Scientist: The target is a TLDc domain-containing protein from Entamoeba: MDFIKPFIPQLQEWTGLNFKEILFDSNIHEMNAQTINSKIVYHRCICYIVQSGEYVFGSFIGETVPYAEEKMSNAIENDWKHFIFTLNNPKHQIIKIEPQYHEDFTSLFVYGTLNKRNVISTPNAFFINPGNNCYITKNIFDYYVQPEHLTNEIFAGCCQPKRFTADRLVVVEMIEKE

The starting minibinder is: MSENKLLRRLGILLEEFENAIQFSDEDPEDVYKDYTDELYRQFKRMDPKDRKKEFEKILKELLELLEERLKK

The predicted pose of the binder on its target:
């Protein structure tokens, strides 16, 4: 709660939804595919939020998170409400960033529960893995609308081939307003 | 699942393999085995008439990346 509490108003504004609850927090839960999948499967309207140093960024998923089998990943395509965002960085750029298109667009990749290499990802943007193996794609702005005067380093301070560590990963669920 | 959606998922796995084999500290042969195992499982969901050709193409690309990594 403490980590994400300052960001809730912004997430509510961007999504048009209310905060419901925290589904996953790497400070409490093991940061692996098995654990995160068990917390998020079949939920919809989630934000996953990553902290790396002073950088805070994430992804909003508007569609229902599918089940991933033990040895096979799964994905969400055609997520018309999907966006990625920044919530804190040295340039103080707090932005909602839209996909350039929505049809045939993969917003979420979830990994099989026996997968030890990956945790959660938005394939056209960033991949969140254990240890120092997270990365922001070098071609993110081939898929997302690039803000003026910003590069793909705004999310985590680096991009491919450089990697970073997720110091914290939190998943929150949002819910329709009454 | 449509053939186009499945091919996109295979492409994502291939991209992840390329990143893992080239940039991670993991044993390249373990990475190769893990990704080929999953690609095979995803491949079995394709239409039988297209399975062999697409799998052979993807496997060839994976082997090329593995060989490149092992030379370094």
């Amino acid at each position: 709660m403490d980590f994400i509490k300052p960001f809730i108003p912004q997430l509510q504004e961007w999504t048009g939804l209310n905060f419901k609850e925290i589904l996953f927090d790497s400070n409490i839960h093991e940061m692996n595919a098995q654990t995160i999948n068990s917390k998020i499967v079949y939920h919809r309207c989630i934000c996953y939020i990553v902290q790396s140093g002073e950088y805070v960024f994430g992804s909003f998923i508007g569609e229902t998170v599918p089940y991933a089998e033990e040895k096979m990943s799964n994905a969400i395509e055609n997520d018309w409400k999907h966006f990625i965002f920044t919530l804190n960085n040295p340039k103080h750029q707090i932005i909602k960033i839209e996909p350039q298109y929505h049809e045939d667009f993969t917003s979420l990749f979830v990994y099989g529960t026996l997968n030890k290499r990956n945790v959660i990802s938005t394939p056209n943007a960033f991949f969140i893995n254990p240890g120092n193996n997270c990365y922001i794609t070098k071609n993110i702005f081939d898929y997302y609308v690039q803000p003026e005067h910003l590069t793909n380093e705004i999310f985590a301070g680096c991009c491919q081939p450089k990697r970073f560590t997720a110091d914290r990963l939190v998943v929150v669920e949002m819910i329709e307003k009454e | 699942m449509s053939e186009n959606k499945l091919l996109r998922r295979l492409g994502i796995l291939l991209e992840e393999f390329e990143n893992a084999i080239q940039f991670s500290d993991e044993d390249p042969e373990d990475v190769y085995k893990d990704y080929t195992d999953e690609l095979y499982r995803q491949f079995k969901r394709m239409d039988p008439k297209d399975r062999k050709k697409e799998f052979e193409k993807i496997l060839k690309e994976l082997l090329e990346l593995l060989e490149e990594r092992l030379k370094k």

Colleague: Every structure and binding outcome here is a prediction, with no experimental measurement behind it.

Scientist: The first round makes F23L and Q42M in the binder. Phe23 rests on target Pro161, and its backbone hydrogen-bonds to Arg163; Gln42 touches target Met72 and hydrogen-bonds to the Ser73 backbone. Tell me whether these edits affect binding.

Colleague: They seem to: predicted binding weakens. Leu23 keeps the backbone bond but leans on Arg163 instead of Pro161, while Met42 keeps Met72 and loses the Ser73 bond. This round cannot separate the two effects.

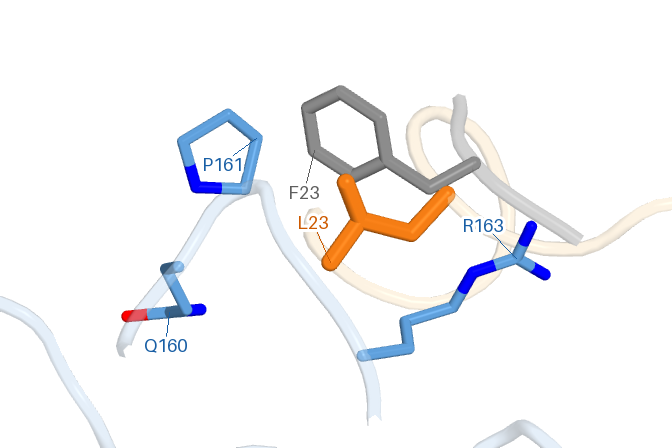
F23L beside target Gln160, Pro161 and Arg163, with the old side chain gray, the new one orange and target residues blue. The close-ups each come from a single predicted structure, whose polar contacts are dashed; some don't hold up in repeat predictions, and the text doesn't count them.

Scientist: Next come R9Q and E16R, in the binder's first helix. Arg9 contacts target Asn74, Ala75 and Phe109 and pairs with Glu77. Glu16 hydrogen-bonds to target Tyr111 and lies against Phe127. Does this variant bind less or more avidly than the incumbent, our best design so far?

Colleague: Far less avidly, by prediction, with no reliable bound arrangement. Removing one charge and reversing another probably disrupts the polar contacts along this helix.

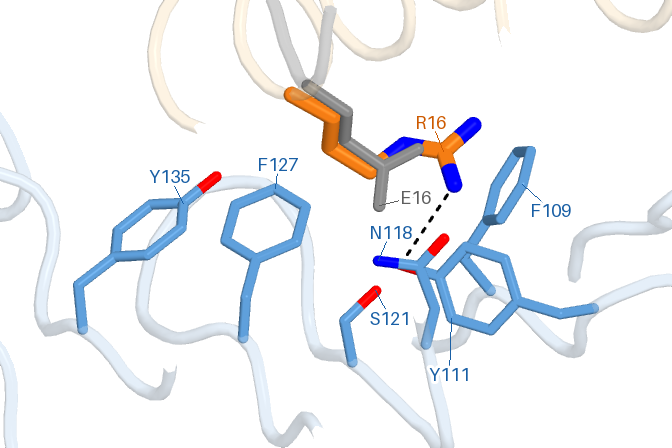
E16R among target Phe109, Tyr111, Phe127 and Tyr135.

Scientist: In the binder's second helix, Glu38 and Gln42 both touch target Met72 and hydrogen-bond to Ser73. In what direction, if any, would E38L with Q42H move binding?

Colleague: Steeply downward in the prediction. Leu38 shifts to target Lys71, His42 stays on Met72, and neither bonds to Ser73. Leucine cannot replace a carboxylate that engages both the serine's backbone and its side chain, which may explain part of the drop.

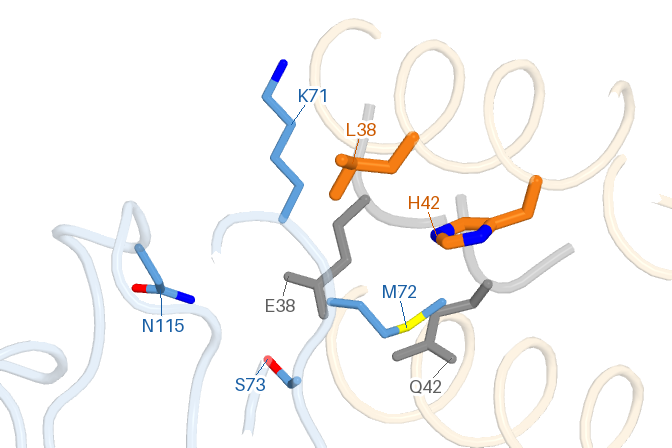
E38L and Q42H near target Lys71, Met72 and Ser73.

Scientist: Binder Glu15 only grazes target Phe127 and Thr137, and Ala20 just brushes target Arg117. Tell me whether E15V with A20L affects binding.

Colleague: It seems to: modelled binding weakens sharply, and the binder has no dependable placement. Such faint contacts don't explain that, though leucine may be too bulky for the alanine's space.

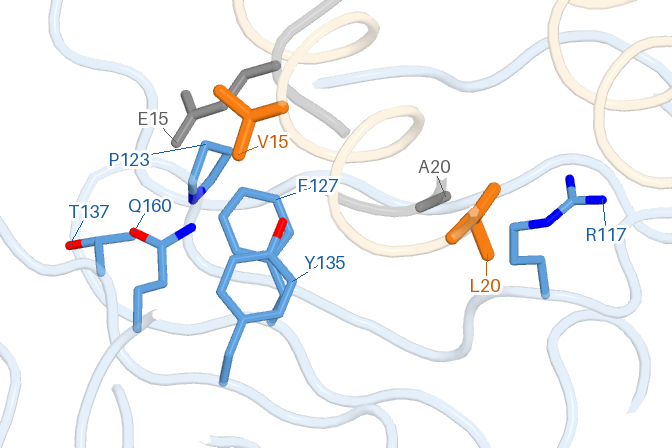
E15V and A20L overlaid on the earlier pose, near target Arg117, Phe127 and Thr137.

Scientist: E16K alone replaces the binder glutamate that meets target Tyr111 and Phe127. Does it bind less or more avidly than the incumbent?

Colleague: Far less avidly, as computed, and no trustworthy complex emerges. Lysine reverses the charge and cannot accept a hydrogen bond from the tyrosine hydroxyl, so Glu16 looks like an anchor.

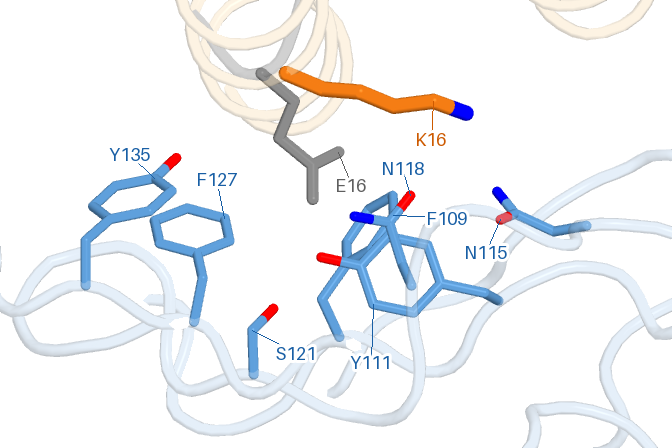
E16K with target Tyr111, Asn118 and Phe127.

Scientist: Binder Arg9 lies on target Ala75 and Phe109, hydrogen-bonds to Asn74 and the Ala75 backbone, and forms a salt bridge with Glu77. Which way, if any, would R9M move binding?

Colleague: Upward, by prediction, so R9M joins the incumbent. Met9 gives up the polar bonds and nestles against Asn74, Ala75 and Phe109, while binder Lys5 takes over the bond to the Ala75 backbone. A flexible nonpolar side chain probably suits this partly hydrophobic patch.

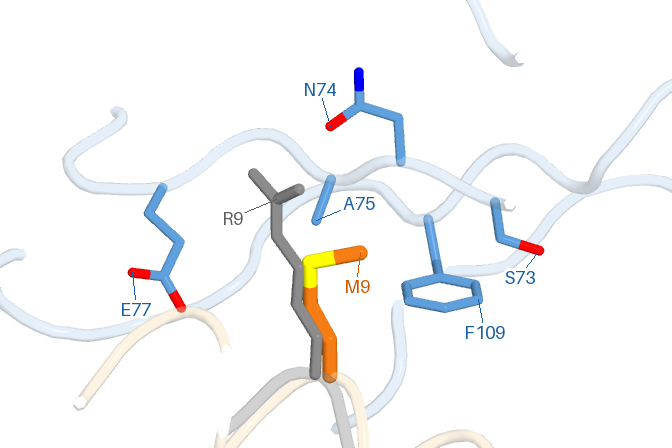
R9M beside target Asn74, Ala75, Glu77 and Phe109.

Scientist: Binder Arg8 now forms salt bridges with target Glu77 and Asp104, and Glu26, in the binder's loop, forms one with target Arg117. Tell me whether R8E with E26D affects binding.

Colleague: It seems to: expected binding falls greatly, leaving the binder's position uncertain. Glu8 would face two like charges, and the shorter Asp26 might not reach Arg117. Either could contribute.

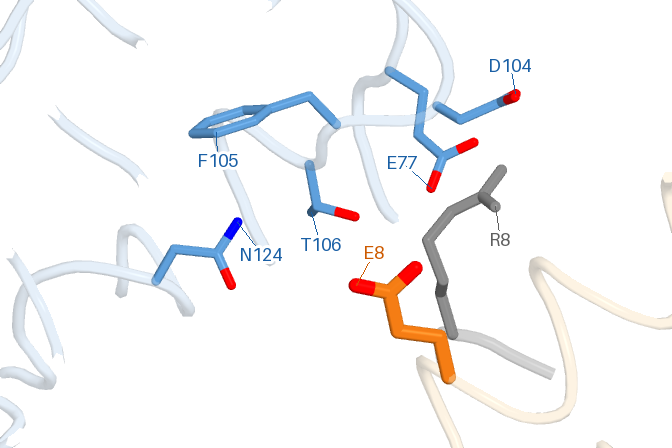
R8E overlaid on the earlier pose, near target Glu77 and Asp104.

Scientist: Binder Asn19 touches target Tyr135, while binder Lys44 has no lasting target contact. Does the variant with N19F and K44S bind less or more avidly than the incumbent?

Colleague: More avidly in the prediction, and both edits carry forward. Phe19 spans target Tyr135, Gln160, Pro161 and Arg163, and binder Asp25 gains hydrogen bonds to target Asn133. Ser44 stays unengaged, so the ring's broader packing is the likelier cause, though no variant isolates it.

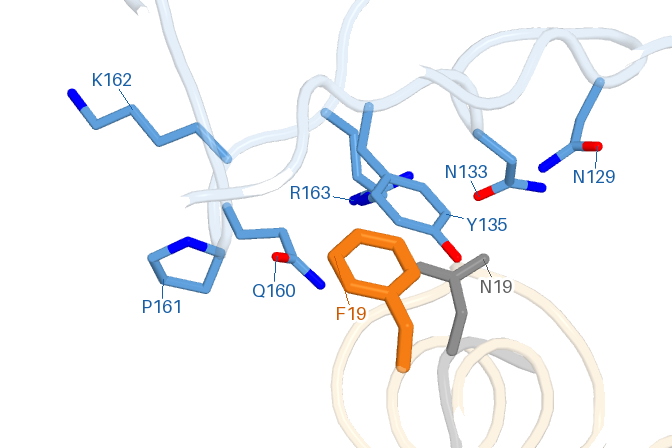
N19F among target Tyr135, Gln160, Pro161 and Arg163.

Scientist: Besides bonding to Asn133, binder Asp25 pairs with target Arg163, and binder Asp34 pairs with target Arg117. In what direction, if any, would D25N with D34T move binding?

Colleague: Downward, as modelled. Asn25 has no persistent contact, and Thr34 touches Arg117 without a salt bridge. These target arginines apparently favor acidic partners.

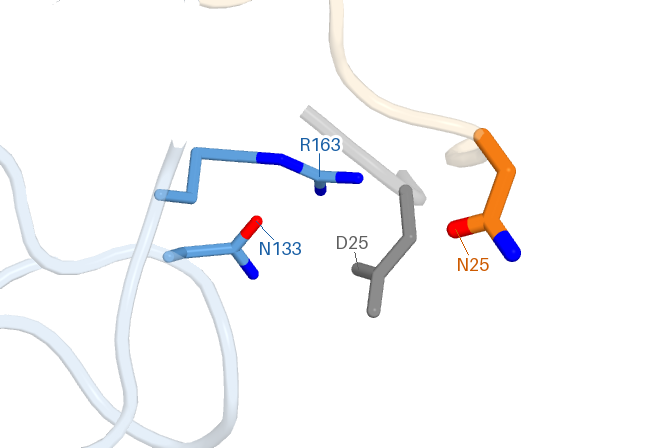
D25N near target Asn133 and Arg163.

Scientist: Return to binder Glu16, set against target Tyr111 and Phe127. Tell me whether E16P affects binding.

Colleague: It seems to: predicted binding is much weaker, with no credible docked structure. Proline removes the carboxylate that bonds to Tyr111 and, lacking a backbone amide hydrogen, may also distort the helix.

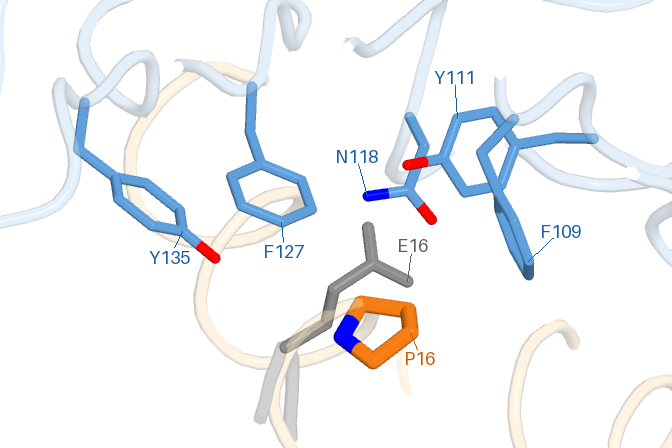
E16P overlaid on the earlier pose, near target Tyr111 and Phe127.

Scientist: Now E16P comes with E38K, changing the binder's partners for both target Tyr111 and Ser73. Does that bind less or more avidly than the incumbent?

Colleague: Far less avidly, by prediction, and the binder cannot be placed reliably. E16P does that alone, so this says little about Lys38.

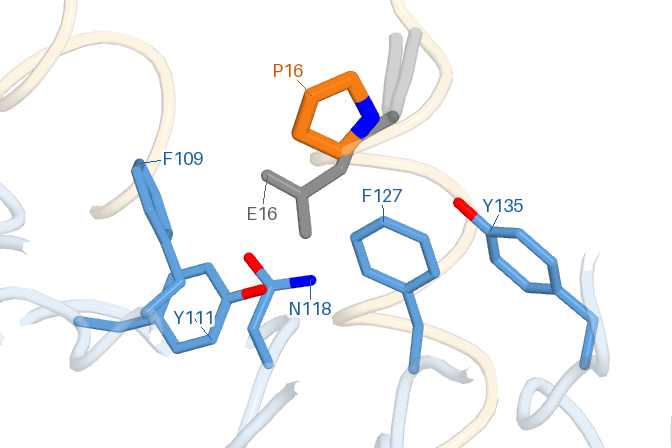
E16P from the paired edit, overlaid on the earlier pose beside target Phe109, Tyr111 and Phe127.

Scientist: E16K with E38R puts positive charges at those same binder positions, facing target Tyr111 and Ser73. Which way, if any, would binding move?

Colleague: Far downward, as computed, with no settled arrangement. Both hydrogen-bond acceptors are gone, although E16K could account for the result by itself.

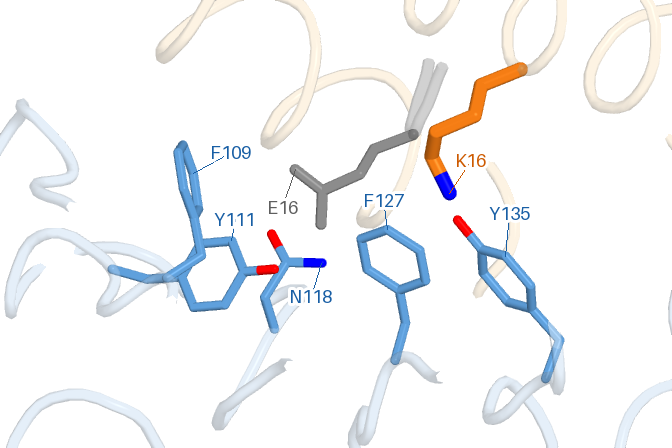
E16K overlaid on the earlier pose, near target Tyr111, Phe127 and Tyr135.

Scientist: Binder Phe19 covers target Tyr135, Gln160, Pro161 and Arg163, and binder Phe23 meets the last two. Tell me whether F19H with F23Y affects binding.

Colleague: It doesn't appear to: predicted binding is about the same, and the incumbent stays. His19 loses Pro161 and Arg163 but keeps the others and adds a hydrogen bond to Gln160. Tyr23 preserves the phenylalanine's contacts. The new bond may offset the lost packing.

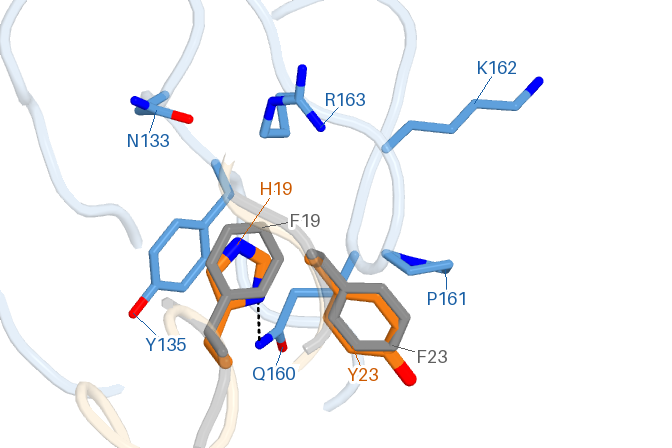
F19H and F23Y beside target Tyr135, Gln160, Pro161 and Arg163.

Scientist: Binder Val31 skims target Arg117, while Glu38 holds target Met72 and Ser73. Does the variant with V31F and E38D bind less or more avidly than the incumbent?

Colleague: Far less avidly in the prediction, which gives no convincing complex. Aspartate keeps the charge but may fall short of Ser73, or Phe31 may crowd Arg117.

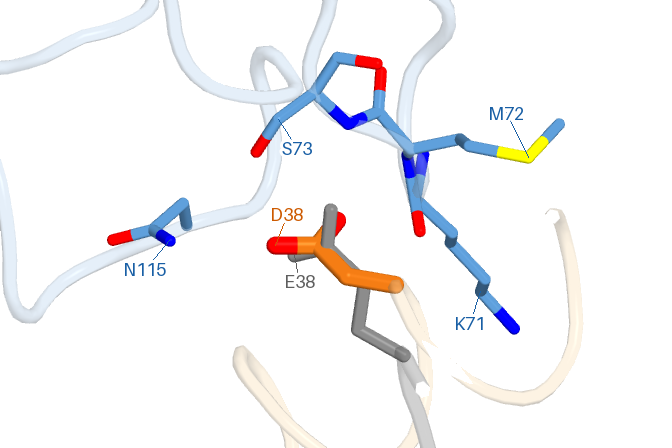
E38D overlaid on the earlier pose, near target Lys71, Met72 and Ser73.

Scientist: Binder Glu15 now only brushes target Tyr135, and Gln42 still meets target Met72 and the Ser73 backbone. In what direction, if any, would E15D with Q42M move binding?

Colleague: Upward, as modelled, and both edits are kept. Asp15 has no stable contact, and Met42 lies against Met72 without the Ser73 bond. Binder Lys5 gains a hydrogen bond to target Asn74, and Met9 reaches target Ser73. Nonpolar packing on Met72 may help, but neither edit is isolated. Q42M also appears in the first round, which hints that F23L is the liability there.

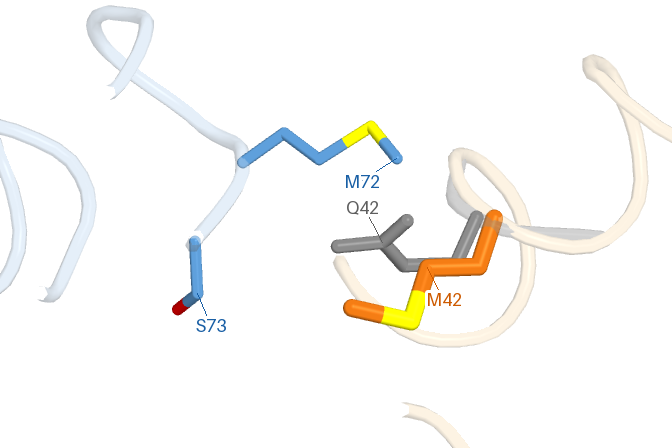
Q42M beside target Met72 and Ser73.

Scientist: Which design is best overall?

Colleague: The one carrying R9M, E15D, N19F, Q42M and K44S. It is predicted to bind far better than the start, with a confidently modelled interface.

Its sequence is: MSENKLLRMLGILLDEFEFAIQFSDEDPEDVYKDYTDELYRMFSRMDPKDRKKEFEKILKELLELLEERLKK

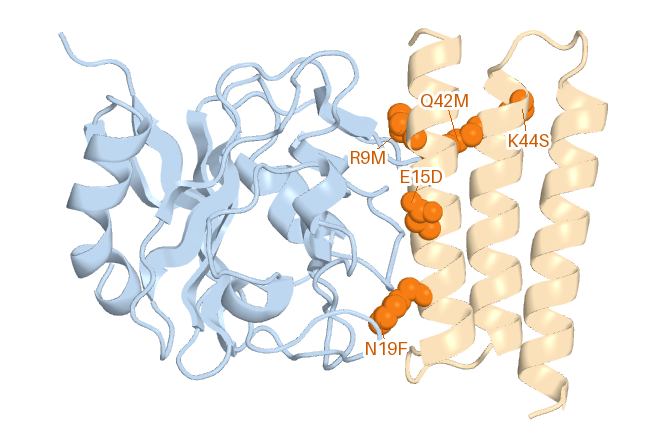
The final complex, with the target pale blue, the binder pale orange and side chains that differ from the start as orange spheres.

Scientist: What does this target want from a binder?

Colleague: The predictions favor nonpolar side chains around target Phe109, supplied by binder Met9 and the unedited Ile12 and Leu13. They favor rings at binder positions 19 and 23, against target Tyr135 and the loop from Gln160 to Arg163, and accept methionine at 42 beside target Met72.

Among polar contacts, the clearest preference is binder Glu16 facing target Tyr111. Paired edits also suggest keeping binder Glu38 for target Ser73, binder Arg8 for target Glu77 and Asp104, and binder Asp25, Glu26 and Asp34 for target Arg163 and Arg117.

The predictions disfavor a positive charge or proline at binder position 16. Less certainly, they argue against reversing, neutralizing or shortening those other charged side chains, and against adding bulk at positions 20 and 31, close to target Arg117.